Engineer: A tryptophan sits on a strand of this site, close to acidic side chains and a loop bearing a phenylalanine. The target is a DUF6984 domain-containing protein from Reichenbachiella, possibly just one domain of it.

Its sequence is: MSKLRPITEPERTIVYAMLAHVGVTPDQVPVPETVSEYGDPFMGSINFDNDRPDLYAGDVAQCEYLDEDGEKVVLSLTVDKEGKLLDLDFWKSNFKPLVKYPAPDKVTFKEQPS

The starting minibinder, 63 residues long, is: NKEELFKKIMEELKKALENGEFTEEILELFKEIGMNVDEEGAWRFYENSKDPKRAFRRWELAQ

Modelled complex:
Amino acid sequence: MSKLRPITEPERTIVYAMLAHVGVTPDQVPVPETVSEYGDPFMGSINFDNDRPDLYAGDVAQCEYLDEDGEKVVLSLTVDKEGKLLDLDFWKSNFKPLVKYPAPDKVTFKEQPS
Amino acid sequence: NKEELFKKIMEELKKALENGEFTEEILELFKEIGMNVDEEGAWRFYENSKDPKRAFRRWELAQ
């Protein structure tokens, strides 16, 4: 179980890009300054609020990229029942650690969340 | 069909955790949804799935 740590600039950058894609500004949905990692091994997934998966209400944005090892990685930005950011989920099909963290210019957004 | 396979995978992994007995049939279920994992990979899947509904949606998006 990971402890709270500062959000990194790459993490903040991709979250802002995902919010911007769906027309949401940081003023409308604040991005927390601290996060906690989840998943073993770590595939990039972070919580914006401490460990409350039962609050999940839906995905607000989804994108994907091809990691440098050739594996597809899907990112889902999620919200809780109050509309606050809940987590940024990474799904890598072979469940290995990321080789390269995605930059906004490397992702392709999905048009139909669900 | 695929949603049912995913639910069965999660149930079988939960049973294996509780009784301490991982079977090769679990790996065959993963193959049916297109995932080639070993036992360690199956447990990594379980550990990274906060709940079955979200895990299924994440898998569905990866198709």
């Amino acid at each position: 179980m990971s402890k709270l740590r500062p959000i990194t600039e790459p993490e903040r950058t991709i979250v802002y890009a995902m919010l911007a894609h769906v027309g949401v500004t940081p003023d409308q949905v604040p991005v927390p300054e601290t996060v906690s990692e989840y998943g073993d091994p770590f595939m990039g997934s972070i919580n914006f609020d401490n460990d409350r998966p039962d609050l999940y209400a839906g995905d607000v944005a989804q994108c994907e990229y091809l990691d440098e090892d050739g594996e597809k990685v899907v990112l889902s930005l999620t919200v809780d029942k109050e509309g606050k950011l809940l987590d940024l989920d990474f799904w890598k099909s072979n469940f290995k650690p990321l080789v390269k963290y995605p930059a906004p210019d490397k992702v392709t957004f999905k048009e139909q969340p669900s | 069909n695929k949603e049912e396979l995913f639910k069965k995978i999660m149930e079988e992994l939960k049973k294996a955790l509780e009784n301490g007995e991982f079977t090769e049939e679990i790996l065959e279920l993963f193959k049916e949804i297109g995932m080639n994992v070993d036992e360690e990979g199956a447990w990594r899947f379980y550990e990274n799935s906060k709940d079955p509904k979200r895990a299924f949606r994440r898998w569905e998006l990866a198709q």

Analyst: That tryptophan is the target's Trp91, and the phenylalanine is Phe95. The binder faces them with its third and fourth helices and nearby loops. All structures and binding outcomes here are predictions, with no experiment behind them.

Engineer: With the starting design as the baseline, what's the predicted effect of Arg54→Gly on binding?

Analyst: Negative. The binder's Arg54, in helix 4, lies against the target's Tyr56 and forms salt bridges with Asp87 and Asp89. The variant has no reliable pose, but glycine can offer neither interaction and tends to destabilize helices.

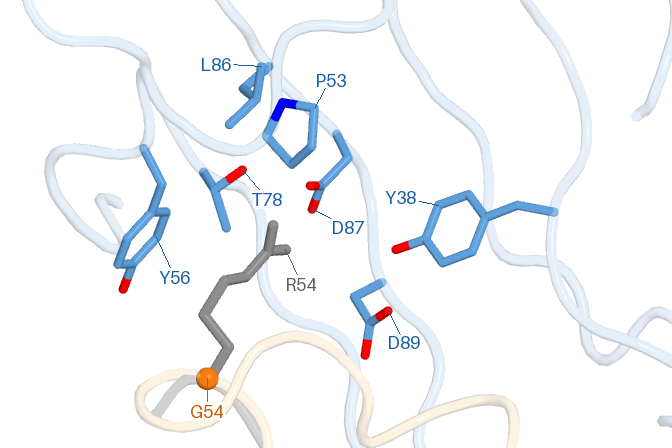
Arg54→Gly near the target's Tyr56, Asp87 and Asp89, with the old side chain gray, the new residue orange and target residues blue. These views use one predicted model apiece and draw its polar contacts as dashes; the text counts only contacts that most of the models share.

Engineer: Is the Gln63→Asn variant predicted to be a stronger binder than the baseline, or a weaker one?

Analyst: Neither; it comes out equivalent. The binder's last residue only grazes the target's Lys72, so shortening it probably costs little, though the variant's placement is uncertain.

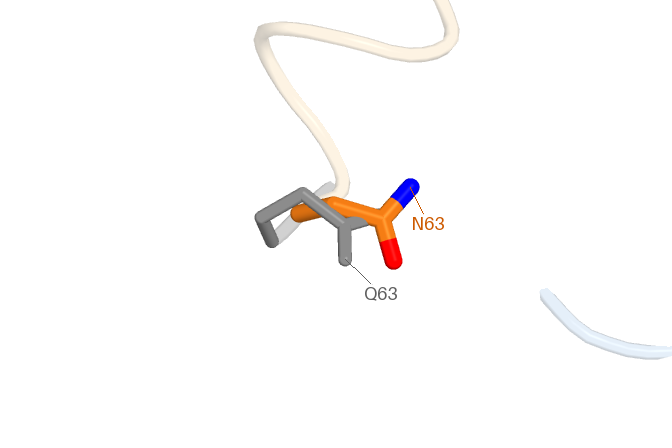
Gln63→Asn, with no target residue near enough to be drawn.

Engineer: Is Leu61→Tyr + Ala62→Phe expected to let the binder engage the target more strongly?

Analyst: No, about as strongly. At the end of helix 4, Leu61 rests on the target's Gln62 and makes a backbone hydrogen bond to Lys110, while Ala62 makes one to Lys72. The variant can't be placed with confidence, so I can't say whether either ring fits. Neither mutation is kept.

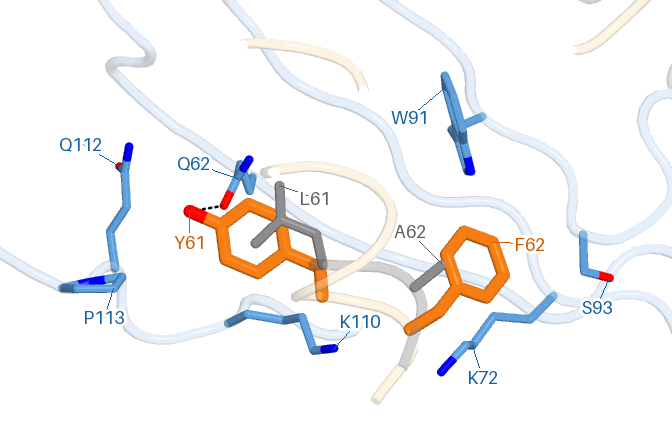
Leu61→Tyr + Ala62→Phe near the target's Gln62, Lys72, Trp91 and Lys110.

Engineer: Is the target predicted to be bound less tightly after Gly41→Asp?

Analyst: No, equally tightly. Gly41, in helix 3, just brushes the target's Phe95, and aspartate brushes both Asn94 and Phe95. The new charge finds no partner, and the baseline stays.

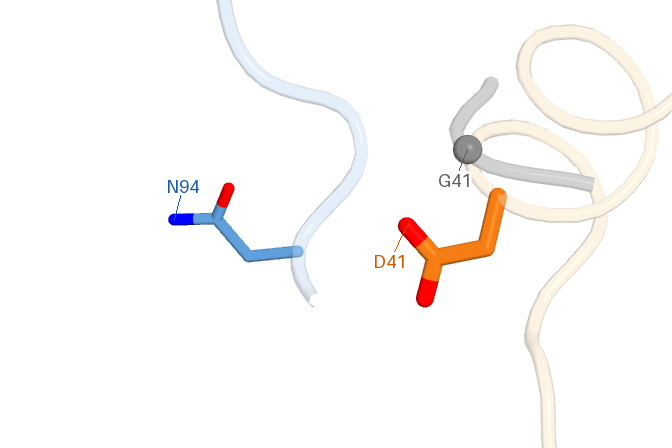
Gly41→Asp beside the target's Asn94.

Engineer: In the computational model, does Lys50→Asp tighten or loosen the complex?

Analyst: Neither; the modelled complex holds about as well. This loop lysine leans on the target's Tyr38, whereas aspartate makes no lasting contact. The binder's Asn48 gains a hydrogen bond to the backbone of the target's Asp40, but its Glu47 nears that same acid and its Arg57 loses a hydrogen bond to Tyr56. These shifts may cancel, and lysine stays.

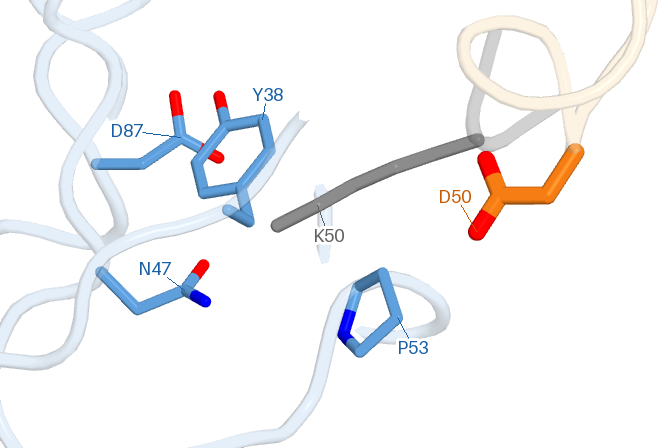
Lys50→Asp near the target's Tyr38, Asn47 and Asp87.

Engineer: What effect is Arg54→Ser predicted to have?

Analyst: A negative one, again without a trustworthy pose. Serine is short and uncharged, so it can't replace arginine's bridges to the target's Asp87 and Asp89. With glycine also worse, I infer that length and positive charge matter here.

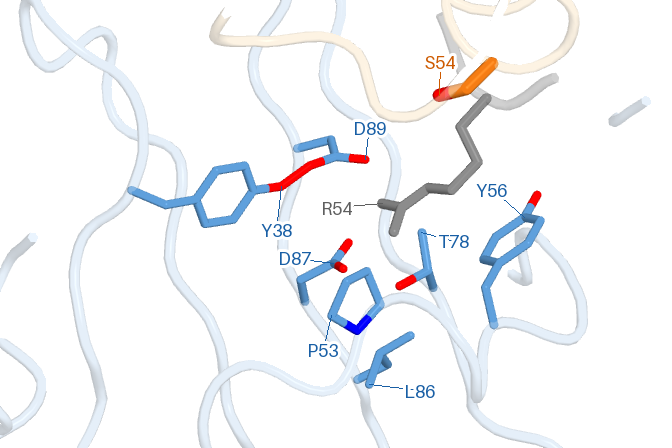
Arg54→Ser, laid onto the earlier design's pose, near the target's Tyr56, Asp87 and Asp89.

Engineer: Which better describes Arg57→Glu in the predictions, a stronger binder or a weaker one?

Analyst: A stronger binder, and it becomes the baseline. Arg57, in helix 4, lies against the target's Tyr56, hydrogen bonds to it and pairs with Asp59, while glutamate only skims Tyr56. The binder's Arg58 also loses its packing against Asp89. The gains are elsewhere: its Arg44 settles against the target's Met43 and Pro97, and its Asn48 hydrogen bonds to Ser45. Giving up a salt bridge may let the whole binder seat better.

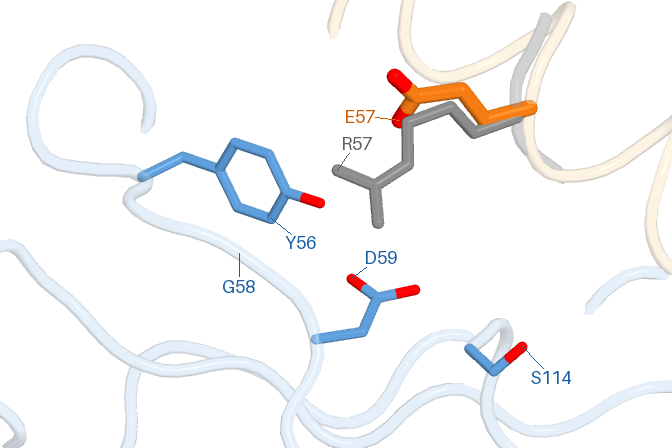
Arg57→Glu near the target's Tyr56 and Asp59.

Engineer: Does the model have Lys50→Asn engaging the target more strongly?

Analyst: No, less strongly. In this baseline Lys50 does more than before: besides touching the target's Tyr38, it hydrogen bonds to Asn47 and forms salt bridges with Asp51 and Asp87. Asparagine keeps none of this, and the binder's Asn48 loses its bonds to Ser45 and the Phe90 backbone. Those extra lysine contacts may explain why replacing it hurts now, when aspartate was tolerated earlier.

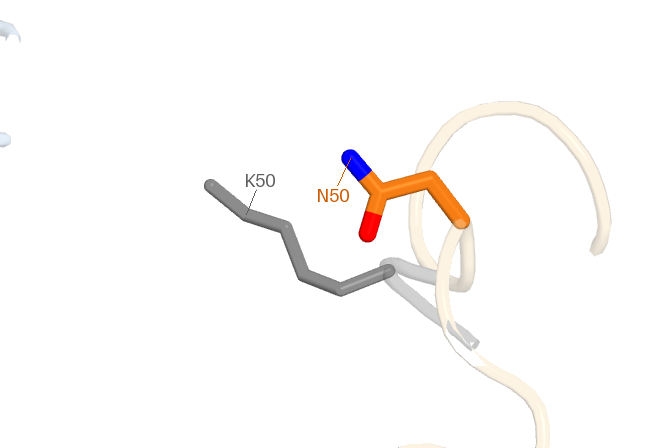
Lys50→Asn, with the old binder laid onto the new pose and no target residue close enough to draw.

Engineer: Should we expect the target to be bound less tightly after Glu57→Ile?

Analyst: Yes, less tightly in the model. Isoleucine makes fuller contact with the target's Tyr56, but the binder's Arg44 leaves Met43 and Pro97, and its Val37 leaves Asn94. Arginine and isoleucine both press on Tyr56 and both trail glutamate, which suggests that contact here comes at the expense of contacts elsewhere.

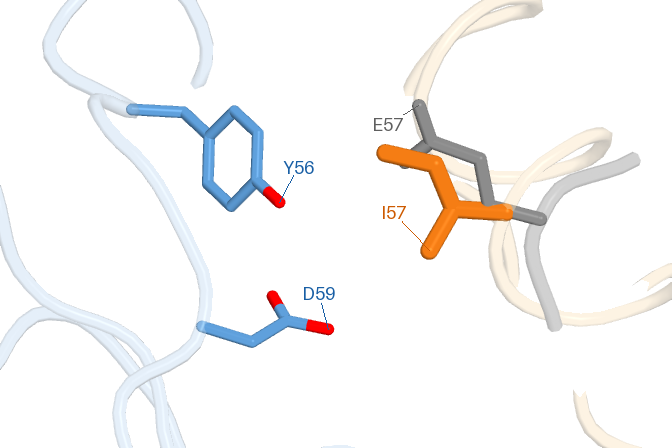
Glu57→Ile near the target's Tyr56 and Asp59.

Engineer: Does Ser49→Tyr tighten or loosen the modelled complex?

Analyst: It tightens it, and the mutation is carried forward. Serine, in the loop after helix 3, has no consistent contact. Tyrosine nestles against the target's Asp89, Trp91 and Phe95 and hydrogen bonds to Asp89 and the Phe90 backbone. A ring tipped with a hydroxyl seems well suited to an aromatic patch with a polar edge. Meanwhile the binder's Arg44 trades Pro41 for a salt bridge with Asp40, and its Asn48 switches from Ser45 and Phe90 to the Asp40 backbone.

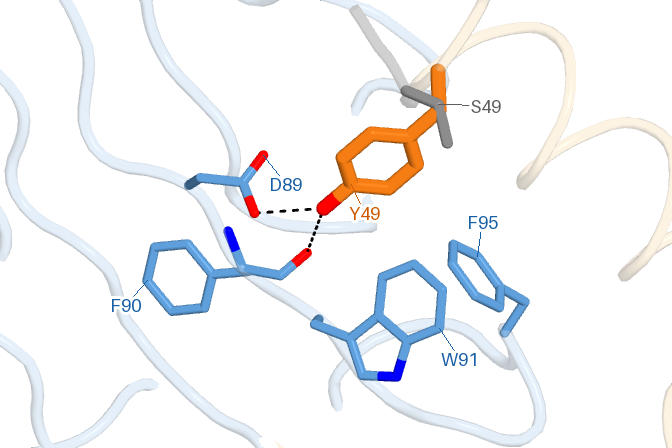
Ser49→Tyr with the target's Asp89, Phe90, Trp91 and Phe95.

Engineer: What's the computed effect of Glu12→Leu + Val37→Leu?

Analyst: Positive, and both join the baseline. Position 12, in helix 1, has no persistent target contact either way. Loop residue Val37 touches the target's Asn94, and the longer leucine also reaches Phe95. The binder's Phe6 now meets Trp91 too. Fuller hydrophobic coverage of those rings is a plausible reason, but this step can't divide the credit between the mutations.

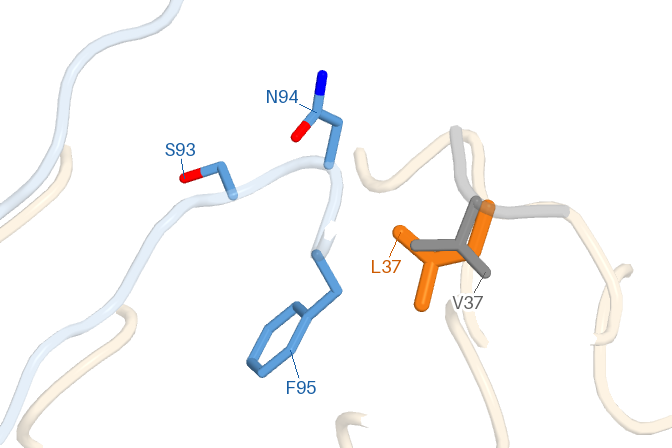
Val37→Leu near the target's Ser93, Asn94 and Phe95.

Engineer: Is Arg58→Glu + Leu61→Phe modelled as a stronger binder than the baseline, or a weaker one?

Analyst: A far weaker one, with no dependable pose. In the baseline, helix 4's Arg58 bridges the target's Asp59 and Asp89 and lies against Ser76 and Trp91, while Leu61 fits against Gln62, Val74 and Lys110. Glutamate would put a negative charge between two acids, and phenylalanine may be too bulky. Either or both could be responsible.

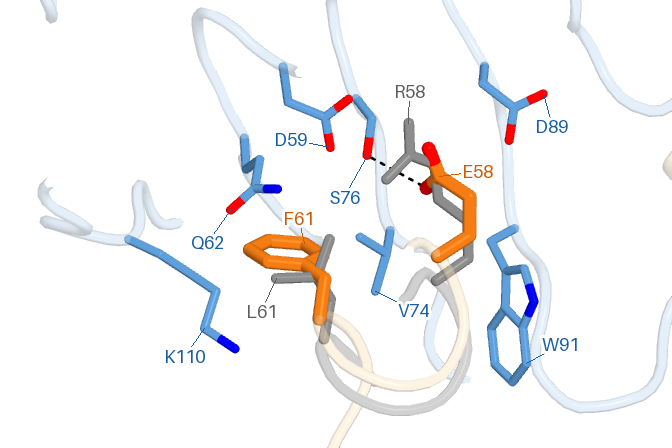
Arg58→Glu + Leu61→Phe near the target's Asp59, Gln62, Val74, Asp89 and Trp91.

Engineer: Is Leu61→Ile predicted to let the binder engage the target more strongly?

Analyst: No, less strongly. Isoleucine keeps the target's Gln62 and the backbone hydrogen bond to Lys110, but loses the packing against Val74 and Lys110. The binder's Phe6, Arg54 and Arg58 come away from Trp91, Tyr56 and Ser76, respectively. New hydrogen bonds to Tyr38 and Tyr56, and a contact between its Ala62 and Trp91, don't compensate. These side chains are isomers, so shape probably matters.

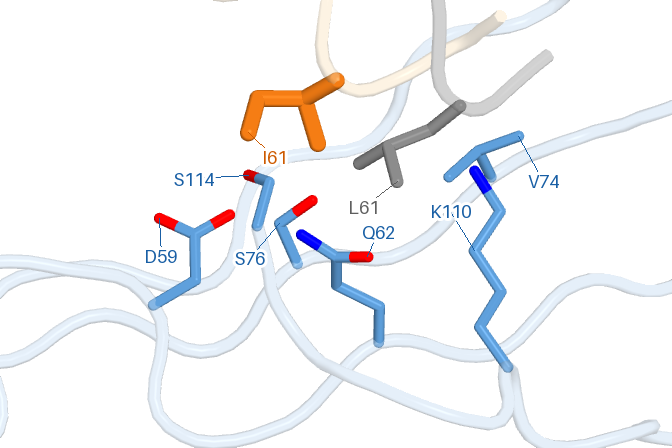
Leu61→Ile near the target's Gln62, Val74 and Lys110.

Engineer: In the model, is the target held less tightly after Glu47→Arg?

Analyst: No, equally tightly. The binder's Glu47, in helix 3, touches the target's Gly39 and sits near the like-charged Asp40. Arginine forms a salt bridge with that acid, but the binder's Arg44 loses its own, Asn48 loses its bond to the Asp40 backbone, and Leu37 slips off Phe95. It looks like an even trade, and glutamate stays.

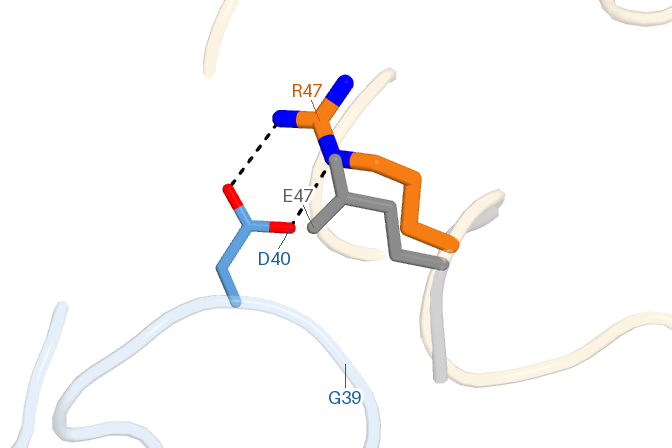
Glu47→Arg beside the target's Gly39 and Asp40.

Engineer: Does Arg58→Ile tighten or loosen the computed complex?

Analyst: It loosens it greatly, leaving no credible pose. Isoleucine is hydrophobic but can't pair with the target's Asp59 and Asp89. This single mutation suggests the site needs arginine's charged tip as well as its nonpolar stem against Trp91.

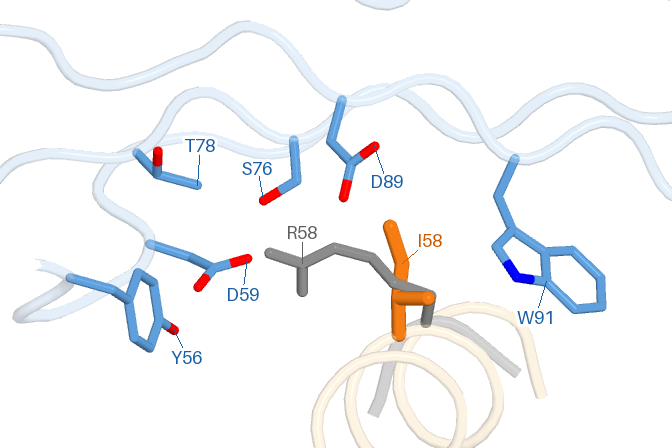
Arg58→Ile near the target's Asp59, Ser76, Asp89 and Trp91.

Engineer: What's the predicted effect of Tyr49→Glu + Arg58→Gln?

Analyst: Strongly negative, and the binder's position is unresolved. Both original residues engage the target's Asp89 and Trp91. Glutamate replaces a ring with a charge that Asp89 should repel, and glutamine can't form salt bridges. Their shares of the loss can't be separated.

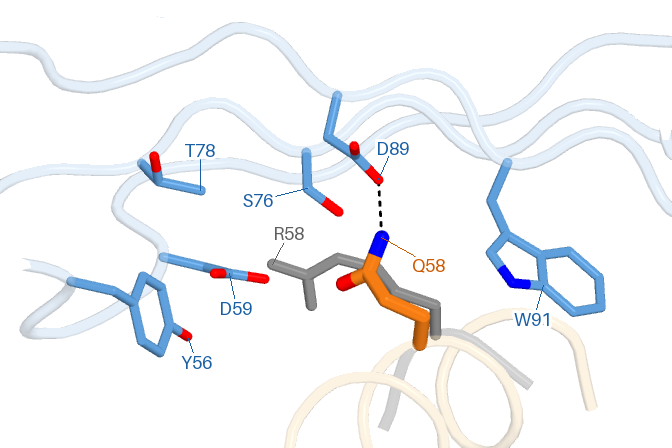
Arg58→Gln near the target's Asp59, Ser76, Asp89 and Trp91.

Engineer: Does Leu61→His give a stronger predicted binder or a weaker one?

Analyst: A much weaker one. Histidine gives up leucine's contacts with the target's Val74 and Lys110, and instead hydrogen bonds to Tyr56 and Asp59, with a backbone bond to Gln62. The binder's Ala62 gains Trp91, but Phe6 loses it, and Asn48 and Tyr49 lose their bonds to the target's backbone. The new polar contacts apparently can't replace leucine's fit.

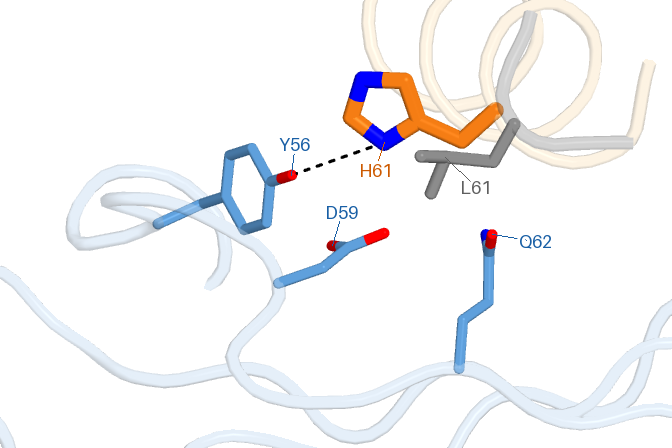
Leu61→His, with the old binder laid onto the new pose, near the target's Tyr56, Asp59 and Gln62.

Engineer: Which design is best overall?

Analyst: The one carrying Glu12→Leu + Val37→Leu + Ser49→Tyr + Arg57→Glu. It is predicted to bind far better than the start, with a confidently modelled interface.

Its sequence is: NKEELFKKIMELLKKALENGEFTEEILELFKEIGMNLDEEGAWRFYENYKDPKRAFERWELAQ

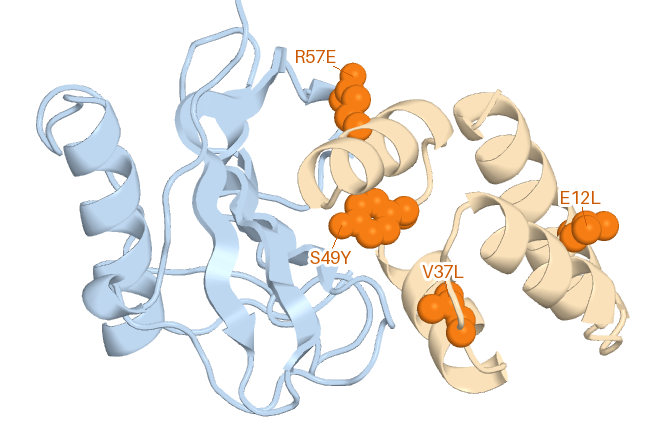
The whole final complex, with the target pale blue, the binder pale orange and side chains that differ from the start as orange spheres.

Engineer: So what does this target want from a binder?

Analyst: The predictions favor hydrophobic cover for its Trp91 and Phe95, supplied by the binder's Phe6, Met35, Leu37, Phe45, Tyr49 and Trp59, with Tyr49 also hydrogen bonding to Asp89. They favor long, positive side chains facing its acids: Arg58 between Asp59 and Asp89, and Arg54 at Asp87. The binder's Arg44 pairs with Asp40, though no step tests it. Leucine suits binder position 61, against Gln62, Val74 and Lys110, and position 57 does best as a glutamate that makes little contact.

The predictions argue against small residues at binder position 54, removing the charge at 58, isoleucine or histidine at 61, isoleucine at 57 and asparagine at 50. They also discourage adding a salt bridge or hydrogen bond that displaces contacts the binder already has.